User: What chemical problem does this site on an Archangiaceae Fe-S oxidoreductase pose for a nanobody?

Target: MSLETLCRACGLCCDGTLFARVPLSPTEVVPEDTLAVVTNDKGGRHVPQRCAALSGTVCQVYSQRPLACRRYECLLFGALRSGEVSLDEALAVVTKARTLLQEGAPAAVRDGYLSFHFGRRP

Starting nanobody: QVQLQESGGGLVQAGGSLRLSCAASGSISSLNPMGWYRQAPGKEREFVAAIWRSGNANYADSVKGRFTISRDNAKNTVYLQMNSLKPEDTAVYYCAVSTYSDPPQEYWGQGTQVTVSS

Predicted complex (target, then binder):
């Protein structure tokens, strides 16, 4: 369907683009080796920038995803689901986002575009 | 073509409030989302807030809880209510909108100065 088509073309929520890291709660159990979980100096755990479990746009640990990943819905996804945008319009936004990444656009430009169209809701 | 006009900027004491407005005119049938960026002297332009036609909104972490974005779809106008202002909020605030044409087009206002004195 249109929603699945968008996410398969996008991948931005799993490749580190929309999140620098995915935080883990102190008690949640995840496949730490597969996700390459990192523990910071204060004992907090997170999944680093490009998710090690991402193959193309497919999460290899889907049933064991961190809580933050299971709950996340970007604003563009929501807009397509509600009919505010067509699939073609949403894909054009994704294409521009990926172009900004490939061209090495300044971080402020890239992050502004991503925040404006995709939002950041862990 | 879309024209954007910001208003509502000015000088305010720390802890005070301002309300920014941005009215869109021209070929405006597909505006979504609308929002605000800001640029302080010597810094890069940064995202502040955006709102979709549905009312779904997103905020930069530095303004959450203090700023509220809203829009009037009938007037194609976006508002930014800025409360508990800090000197760090001093910047030129730019209105931004996107159309849903294929390809999507981005439009920017001329900016309105907000100055927060300590």
């Amino acid at each position: 369907m249109s929603l699945e088509t968008l996410c398969r073309a996008c991948g931005l929520c799993c490749d580190g683009t929309l999140f620098a890291r995915v935080p883990l709660s102190p008690t949640e159990v995840v496949p730490e080796d597969t996700l390459a979980v990192v523990t910071n100096d204060k004992g907090g755990r997170h999944v680093p920038q490009r998710c090690a479990a991402l193959s193309g746009t497919v999460c290899q640990v889907y049933s064991q995803r961190p809580l933050a990943c299971r709950r996340y819905e970007c604003l563009l996804f929501g807009a397509l689901r509600s009919g505010e945008v067509s699939l073609d319009e949403a894909l054009a936004v994704v294409t521009k986002a990926r172009t900004l990444l490939q061209e090495g656009a300044p971080a402020a430009v890239r992050d502004g575009y991503l925040s404006f169209h995709f939002g950041r809701r862990p | 073509q879309v024209q954007l006009q910001e208003s509502g900027g000015g000088l305010v004491q720390a802890g005070g409030s301002l309300r920014l407005s941005c009215a869109a005119s021209g070929s405006i049938s597909s505006l979504n989302p609308m929002g605000w960026y800001r640029q302080a002297p010597g810094k890069e332009r940064e995202f502040v807030a955006a709102i979709w036609r549905s009312g779904n909104a997103n905020y930069a972490d530095s303004v959450k809880g203090r700023f509220t974005i809203s829009r009037d779809n009938a007037k194609n106008t976006v508002y930014l209510q800025m409360n508990s202002l800090k000197p760090e909020d001093t910047a030129v605030y730019y209105c931004a909108v996107s159309t849903y044409s294929d390809p999507p087009q981005e439009y920017w206002g001329q900016g309105t100065q907000v100055t927060v004195s300590s």

Advisor: The site is largely helical and mixes greasy side chains with charged ones. A binder has to cover the nonpolar surface while leaving the polar groups access to water or to hydrogen-bond partners. All structures and binding effects here are predictions; none of these nanobodies has been made or tested. Numbering is sequential along each chain and follows no antibody scheme.

User: The first variant is P33L/N56R/P104V/E106M. Binder P33 rests on target F116, N56 grazes target L75, P104 meets target A92 and V93, and E106 hydrogen-bonds to target H117. What happens?

Advisor: It ranks better and becomes the best design so far. L33 adds target H117, V104 adds target K96, M106 lies against target F116, and R56 meets target G78 and forms a salt bridge with target E84. Binder S98 now hydrogen-bonds to H117, while binder N32 loses its bond to E84. Added nonpolar contact and charge pairing may both help, but no edit is isolated.

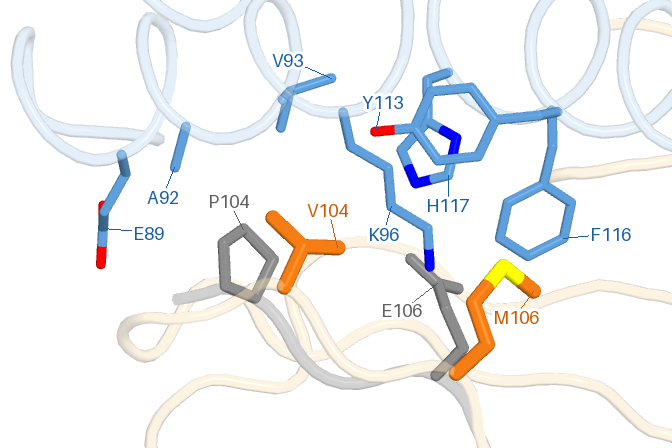
P104V/E106M near target V93, K96 and F116, with old side chains gray, new ones orange and target residues blue. The close-ups each come from a single predicted structure, whose polar contacts are dashed; the text goes by what most predictions agree on, which may be fewer bonds.

User: What about N32D/R53G? Binder N32 touches target V85, and the backbone of R53 hydrogen-bonds to target E84.

Advisor: It ranks far worse, with no reliable placement from which to read contacts. Aspartate may be repelled by the target's nearby glutamates, and glycine may loosen the loop.

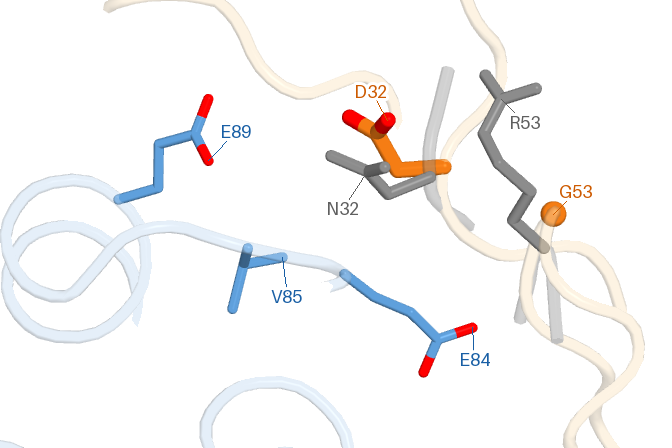
N32D/R53G beside target E84, V85 and E89.

User: And N32Q/R56K? Binder N32 sits against target V85, while R56 touches target G78 and pairs with target E84.

Advisor: Predicted binding is essentially unchanged, and the edits are not kept. Q32 only brushes E84, and K56 lies against target L75. The salt bridge disappears at no evident cost, which suggests that it contributes little.

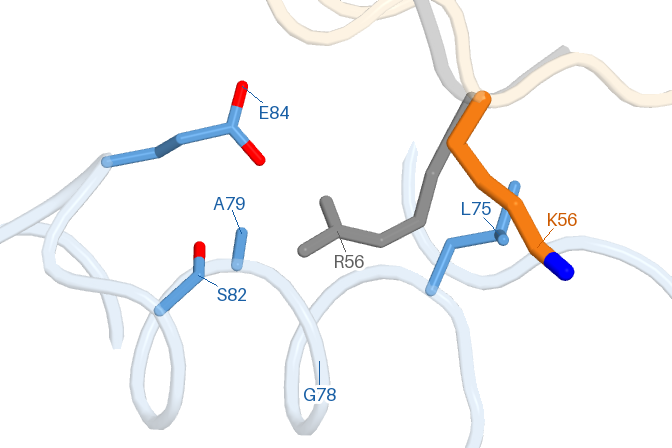
R56K with target L75, G78 and E84.

User: How does L33R/G35Y/W52Y/Y100F fare? Binder L33 contacts target F116 and H117, and G35 skims F116. W52 spans target L75, L76, A79, E84 and V85, and Y100 covers target V85, E89, V93 and H117.

Advisor: By the model, it is far less likely to bind, and its position is uncertain. Arginine may bury a charge against F116, while tyrosine may not fit where glycine sits.

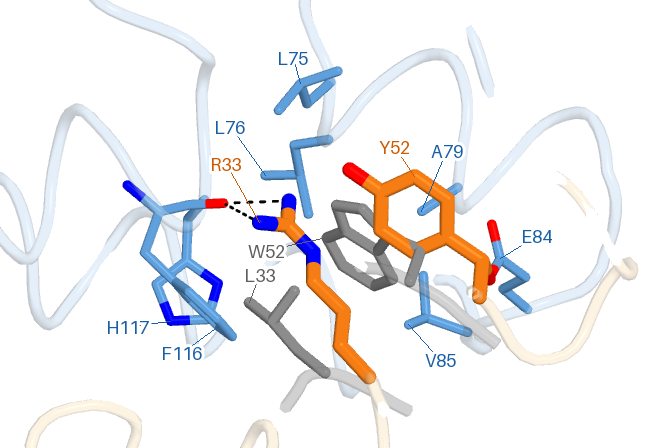
W52Y/L33R near target L75, V85, F116 and H117.

User: Next is N32Y/W52Y/R56N/N58T. Binder N32 touches target V85, W52 covers the patch around target L76, and R56 pairs with target E84. N58 meets target L75 and G119 and bonds to the backbone of target S115.

Advisor: This variant ranks worse and has no dependable bound arrangement. A smaller ring at 52 could cover less surface, and threonine may not reach the S115 backbone.

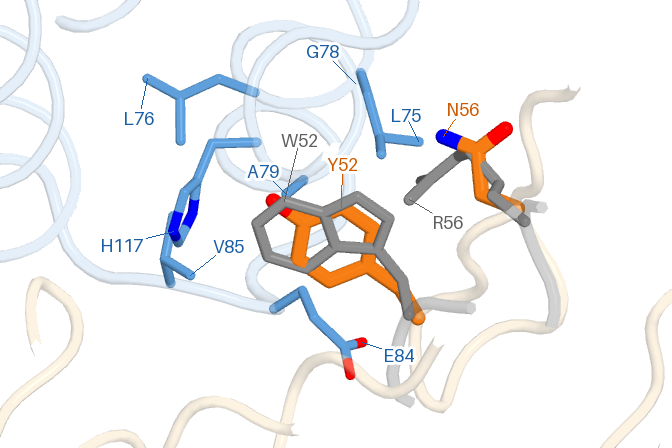
W52Y/R56N among target L75, L76, G78 and E84.

User: What does A50M/R56Y/A96W/Y100R do? Binder A50 and A96 both touch target F116, R56 pairs with target E84, and Y100 lies across target V85 and V93.

Advisor: It is predicted to weaken binding greatly, and its contacts are unresolved. Tryptophan may crowd F116, and arginine may be a poor substitute for a ring lying on valines.

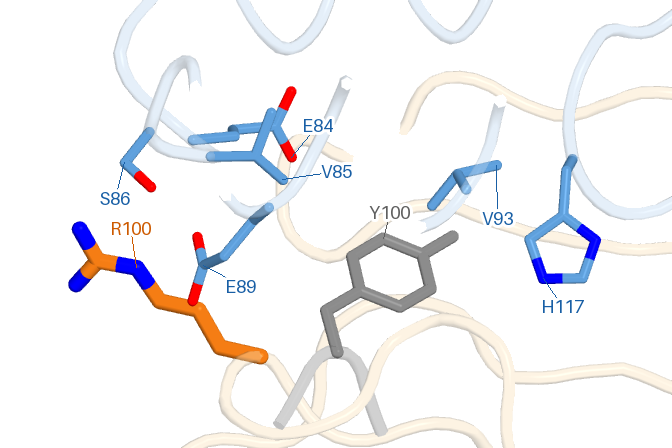
Y100R near target V85, E89 and V93, with the variant laid onto the earlier design's pose.

User: Consider R53K/N58Y/A96W/V104W. Binder R53 bonds to target E84 and N58 to target S115. A96 touches target F116, and V104 meets target A92, V93 and K96.

Advisor: The variant ranks far worse and cannot be placed with confidence. Three large aromatics replace compact residues at the interface, so crowding is a plausible cause.

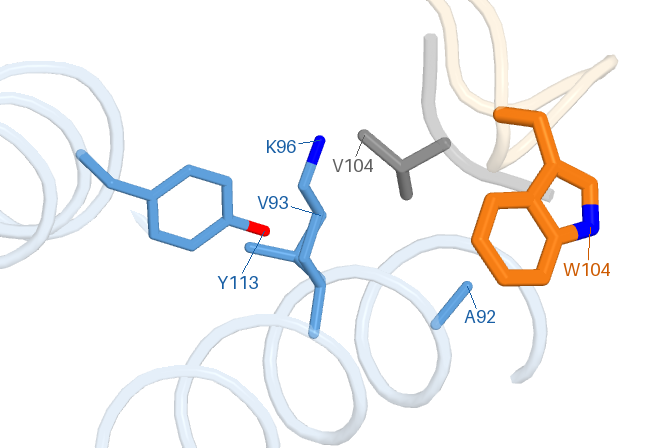
V104W beside target A92, V93, K96 and Y113, overlaid on the earlier design's pose.

User: And W52M/S54K? Binder W52 covers target L75, L76, A79 and V85, while S54 hydrogen-bonds to target E84 through both backbone and side chain.

Advisor: Binding is much less likely, by the model, and no clear complex emerges. Methionine lacks tryptophan's broad face and lysine lacks serine's hydroxyl. Either loss could matter, and a positive charge near E84 apparently does not compensate.

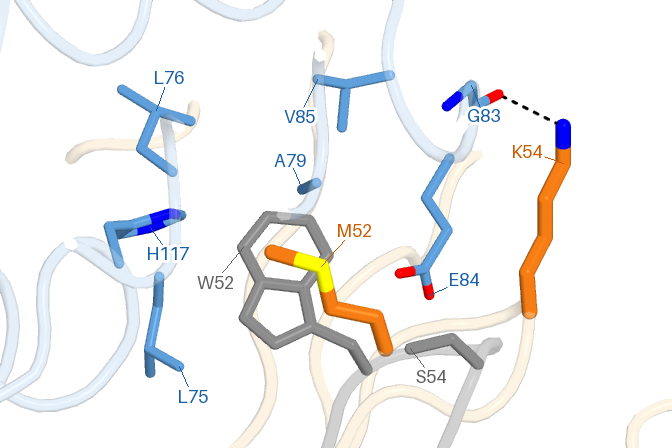
W52M/S54K with target L75, L76, A79 and E84.

User: What about R53L/Y100F? Binder R53 bonds through its backbone to target E84, and Y100 contacts target V85, E89, V93 and H117.

Advisor: The pair is predicted to strengthen binding and is carried forward. L53 keeps the backbone bond and also rests against E84. F100 retains V85, E89 and V93, though not H117. Leucine may add useful contact, or a ring without a hydroxyl may be easier to bury.

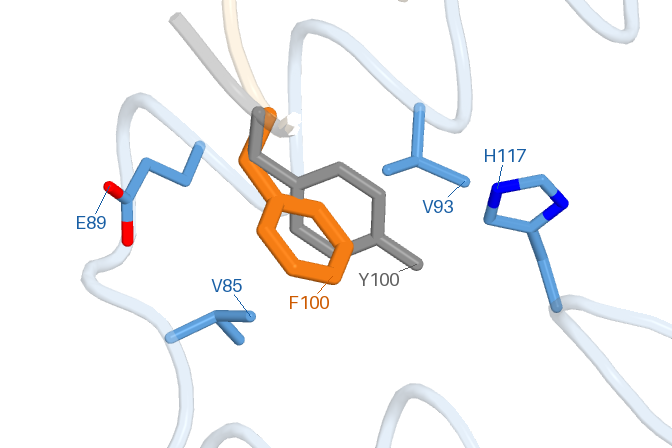
Y100F against target V85, E89, V93 and H117.

User: How about L33N/F100Y? Binder L33 lies on target F116 and H117, and F100 on target V85, E89 and V93.

Advisor: It ranks far worse than the best design so far, without a trustworthy placement. Earlier designs accommodate Y100, so suspicion falls mainly on L33N, which would put a polar amide against the F116 ring.

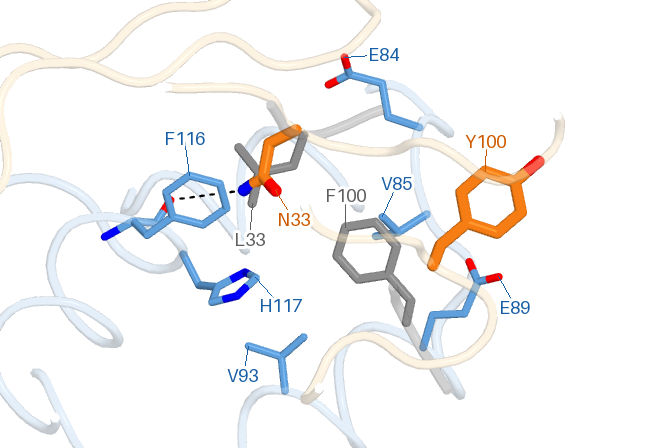
F100Y/L33N near target V85, V93, F116 and H117.

User: Then L33V/G35R/R56Q/S98D? Binder L33 and S98 both touch target F116 and H117, with S98 hydrogen-bonding to the histidine. G35 grazes F116, and R56 now rests on target L75.

Advisor: Predicted binding weakens sharply, leaving the geometry undetermined. The edits at 35 and 98 would bring charges close to F116, where shedding their water could be costly.

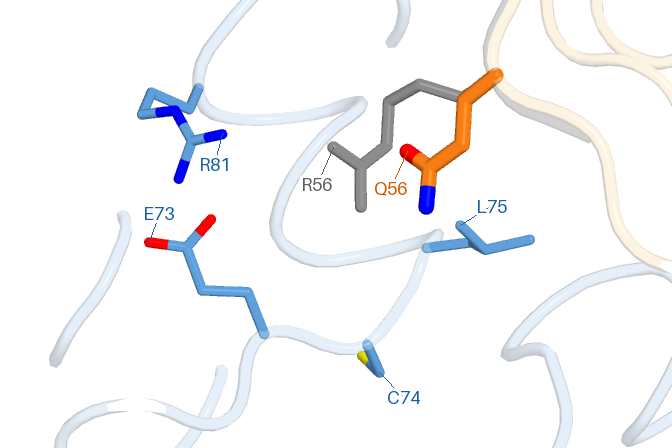
R56Q near target L75 and R81, with the variant superimposed on the earlier design's pose.

User: What happens with A50L/S54W/A96V/D102V? Binder A50 and A96 contact target F116, S54 hydrogen-bonds to target E84, and D102 touches target A92.

Advisor: It ranks better and becomes the best design so far. L50 reaches target L75 as well as F116, and V96 stays on F116. W54 loses serine's side-chain bond but keeps the backbone bond and leans on E84. V102 has no consistent target contact. Binder Y37 also shifts its hydrogen bonding from target G112 to target S115 and the F116 backbone. Modestly larger aliphatic groups may fill space around F116, though the credit belongs to the whole set.

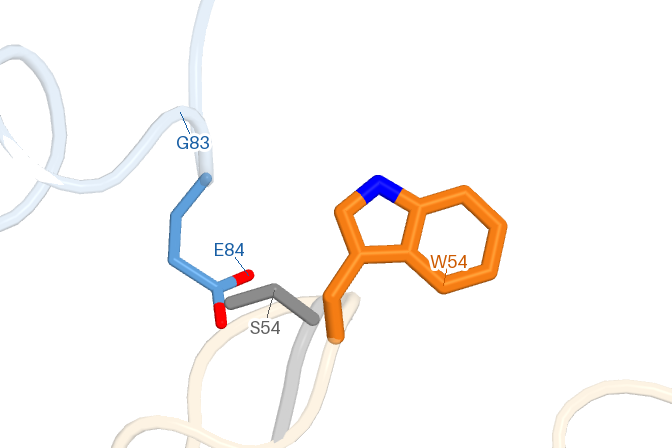
S54W beside target G83 and E84, with the old binder laid onto the new pose.

User: And L50R/W54L/N58L/V104I? Binder L50 touches target L75 and F116, W54 target E84, and N58 target L75. V104 now meets target A92, V93, K96 and Y113.

Advisor: The model finds it far less likely to bind and gives no firm placement. Arginine between L75 and F116 seems the likeliest problem, so this says little about the milder V104I.

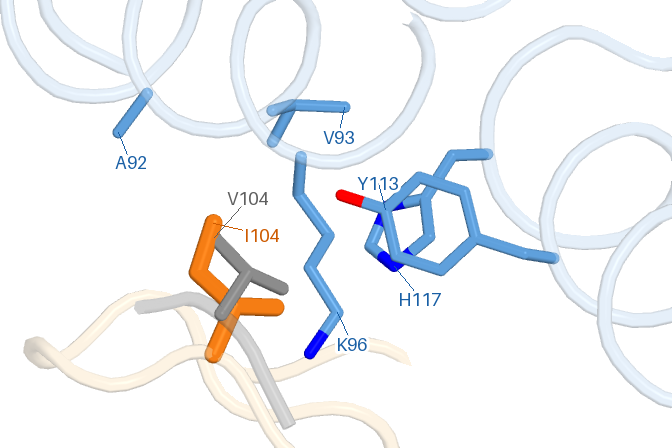
V104I among target A92, V93, K96 and Y113.

User: What of L33F/L50F/L53K/G55A? Binder L33 and L50 both contact target F116, while the backbones of L53 and G55 bond to target E84.

Advisor: It ranks far worse, and its contacts cannot be read reliably. Two added rings could overfill the space around F116, and alanine could distort the loop that holds E84.

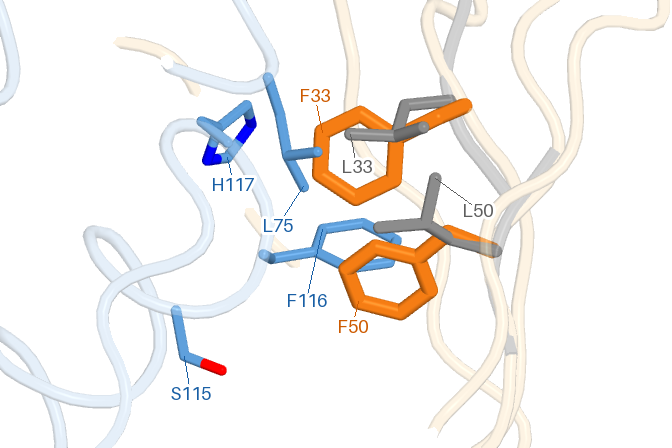
L33F/L50F near target L75, F116 and H117, overlaid on the earlier design's pose.

User: How does L33Y/V97I compare? Binder L33 rests on target F116 and H117, and V97 only skims F116.

Advisor: It is predicted to weaken binding substantially, with no convincing complex. Tyrosine may be too bulky for leucine's place, although an effect of isoleucine cannot be excluded.

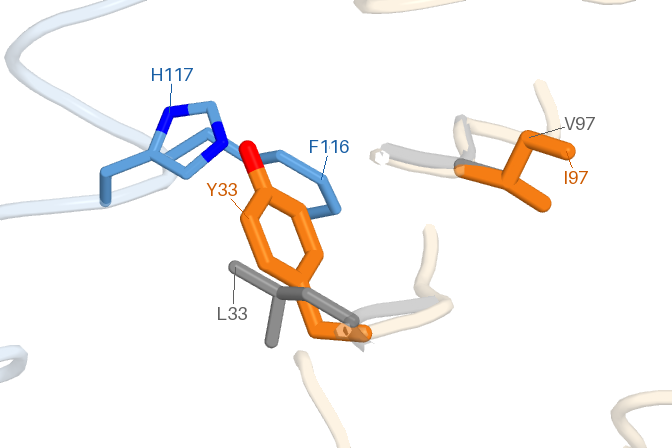
L33Y/V97I beside target F116 and H117, with the variant set onto the earlier design's pose.

User: And M34V/W52H/N58I/V97W? Binder M34 and V97 lightly brush target F116, W52 covers the patch around target L76, and N58 touches target L75.

Advisor: This one ranks far worse, and its orientation is unclear. Histidine offers less nonpolar surface than tryptophan, and the edits at 34 and 97 might disturb the nanobody's own packing.

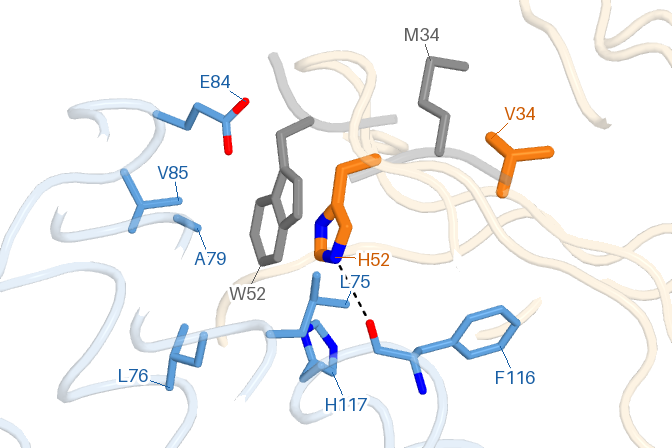
W52H/M34V with target L75, L76, A79 and F116.

User: What about L33H/W54R/R56Y/F100N? Binder L33 contacts target F116 and H117, and W54 target E84. R56 now lies along target G78, S82 and E84, near the like charge of target R81. F100 covers target V85, E89, V93 and H117.

Advisor: By the model, binding is far less likely, and no placement is secure. Polar replacements at 33 and 100 probably sacrifice nonpolar contact, outweighing any relief of repulsion from R81.

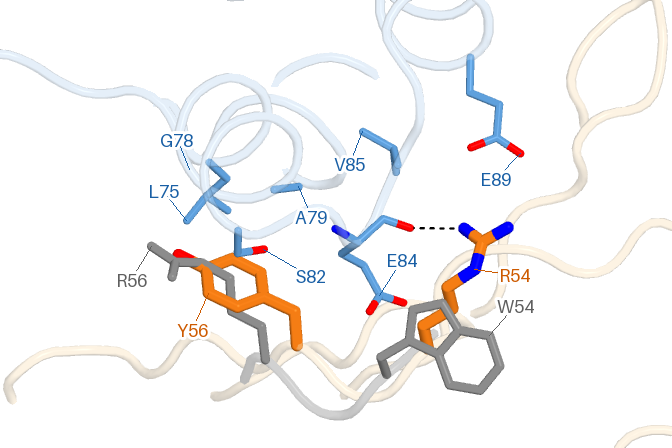
R56Y/W54R near target G78, S82 and E84.

User: Which design is best overall?

Advisor: The one carrying P33L/A50L/R53L/S54W/N56R/A96V/Y100F/D102V/P104V/E106M. It ranks far better than the start, although its predicted interface is only moderately confident.

Final nanobody: QVQLQESGGGLVQAGGSLRLSCAASGSISSLNLMGWYRQAPGKEREFVALIWLWGRANYADSVKGRFTISRDNAKNTVYLQMNSLKPEDTAVYYCVVSTFSVPVQMYWGQGTQVTVSS

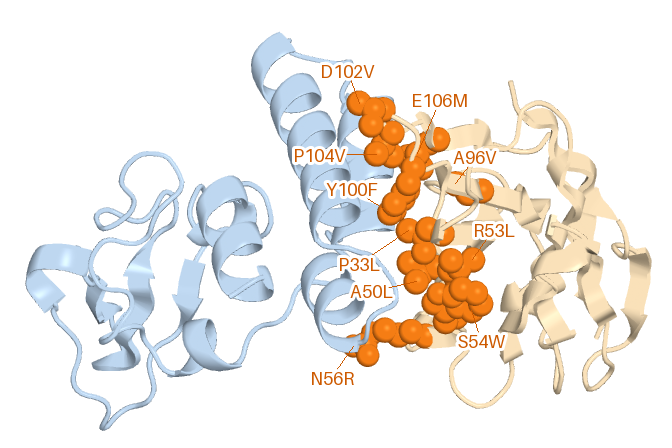
The whole final complex, with the target pale blue, the binder pale orange and side chains that differ from the start as orange spheres.

User: What does this target want from a binder?

Advisor: The predictions favor a close, mostly nonpolar fit around target F116, made by binder L33, L50, V96 and M106. Binder Y37 and S98 supply hydrogen bonds at its edge, to target S115 and H117 respectively.

They also favor broad rings on the neighboring surface, with binder W52 over target L75, L76 and A79, and binder F100 over target V85 and V93. Compact binder V104 suits the surface around target A92 and K96. Every variant replacing L33 or W52 ranks worse or far worse, though always with other edits present.

Target E84 is held by the backbone of binder residues 53 to 56, so preserving that loop's shape appears more useful than supplying a salt bridge. The predictions disfavor combinations that put charges or extra bulky rings around target F116, shrink binder W52, or replace the ring at binder position 100 with a strongly polar side chain.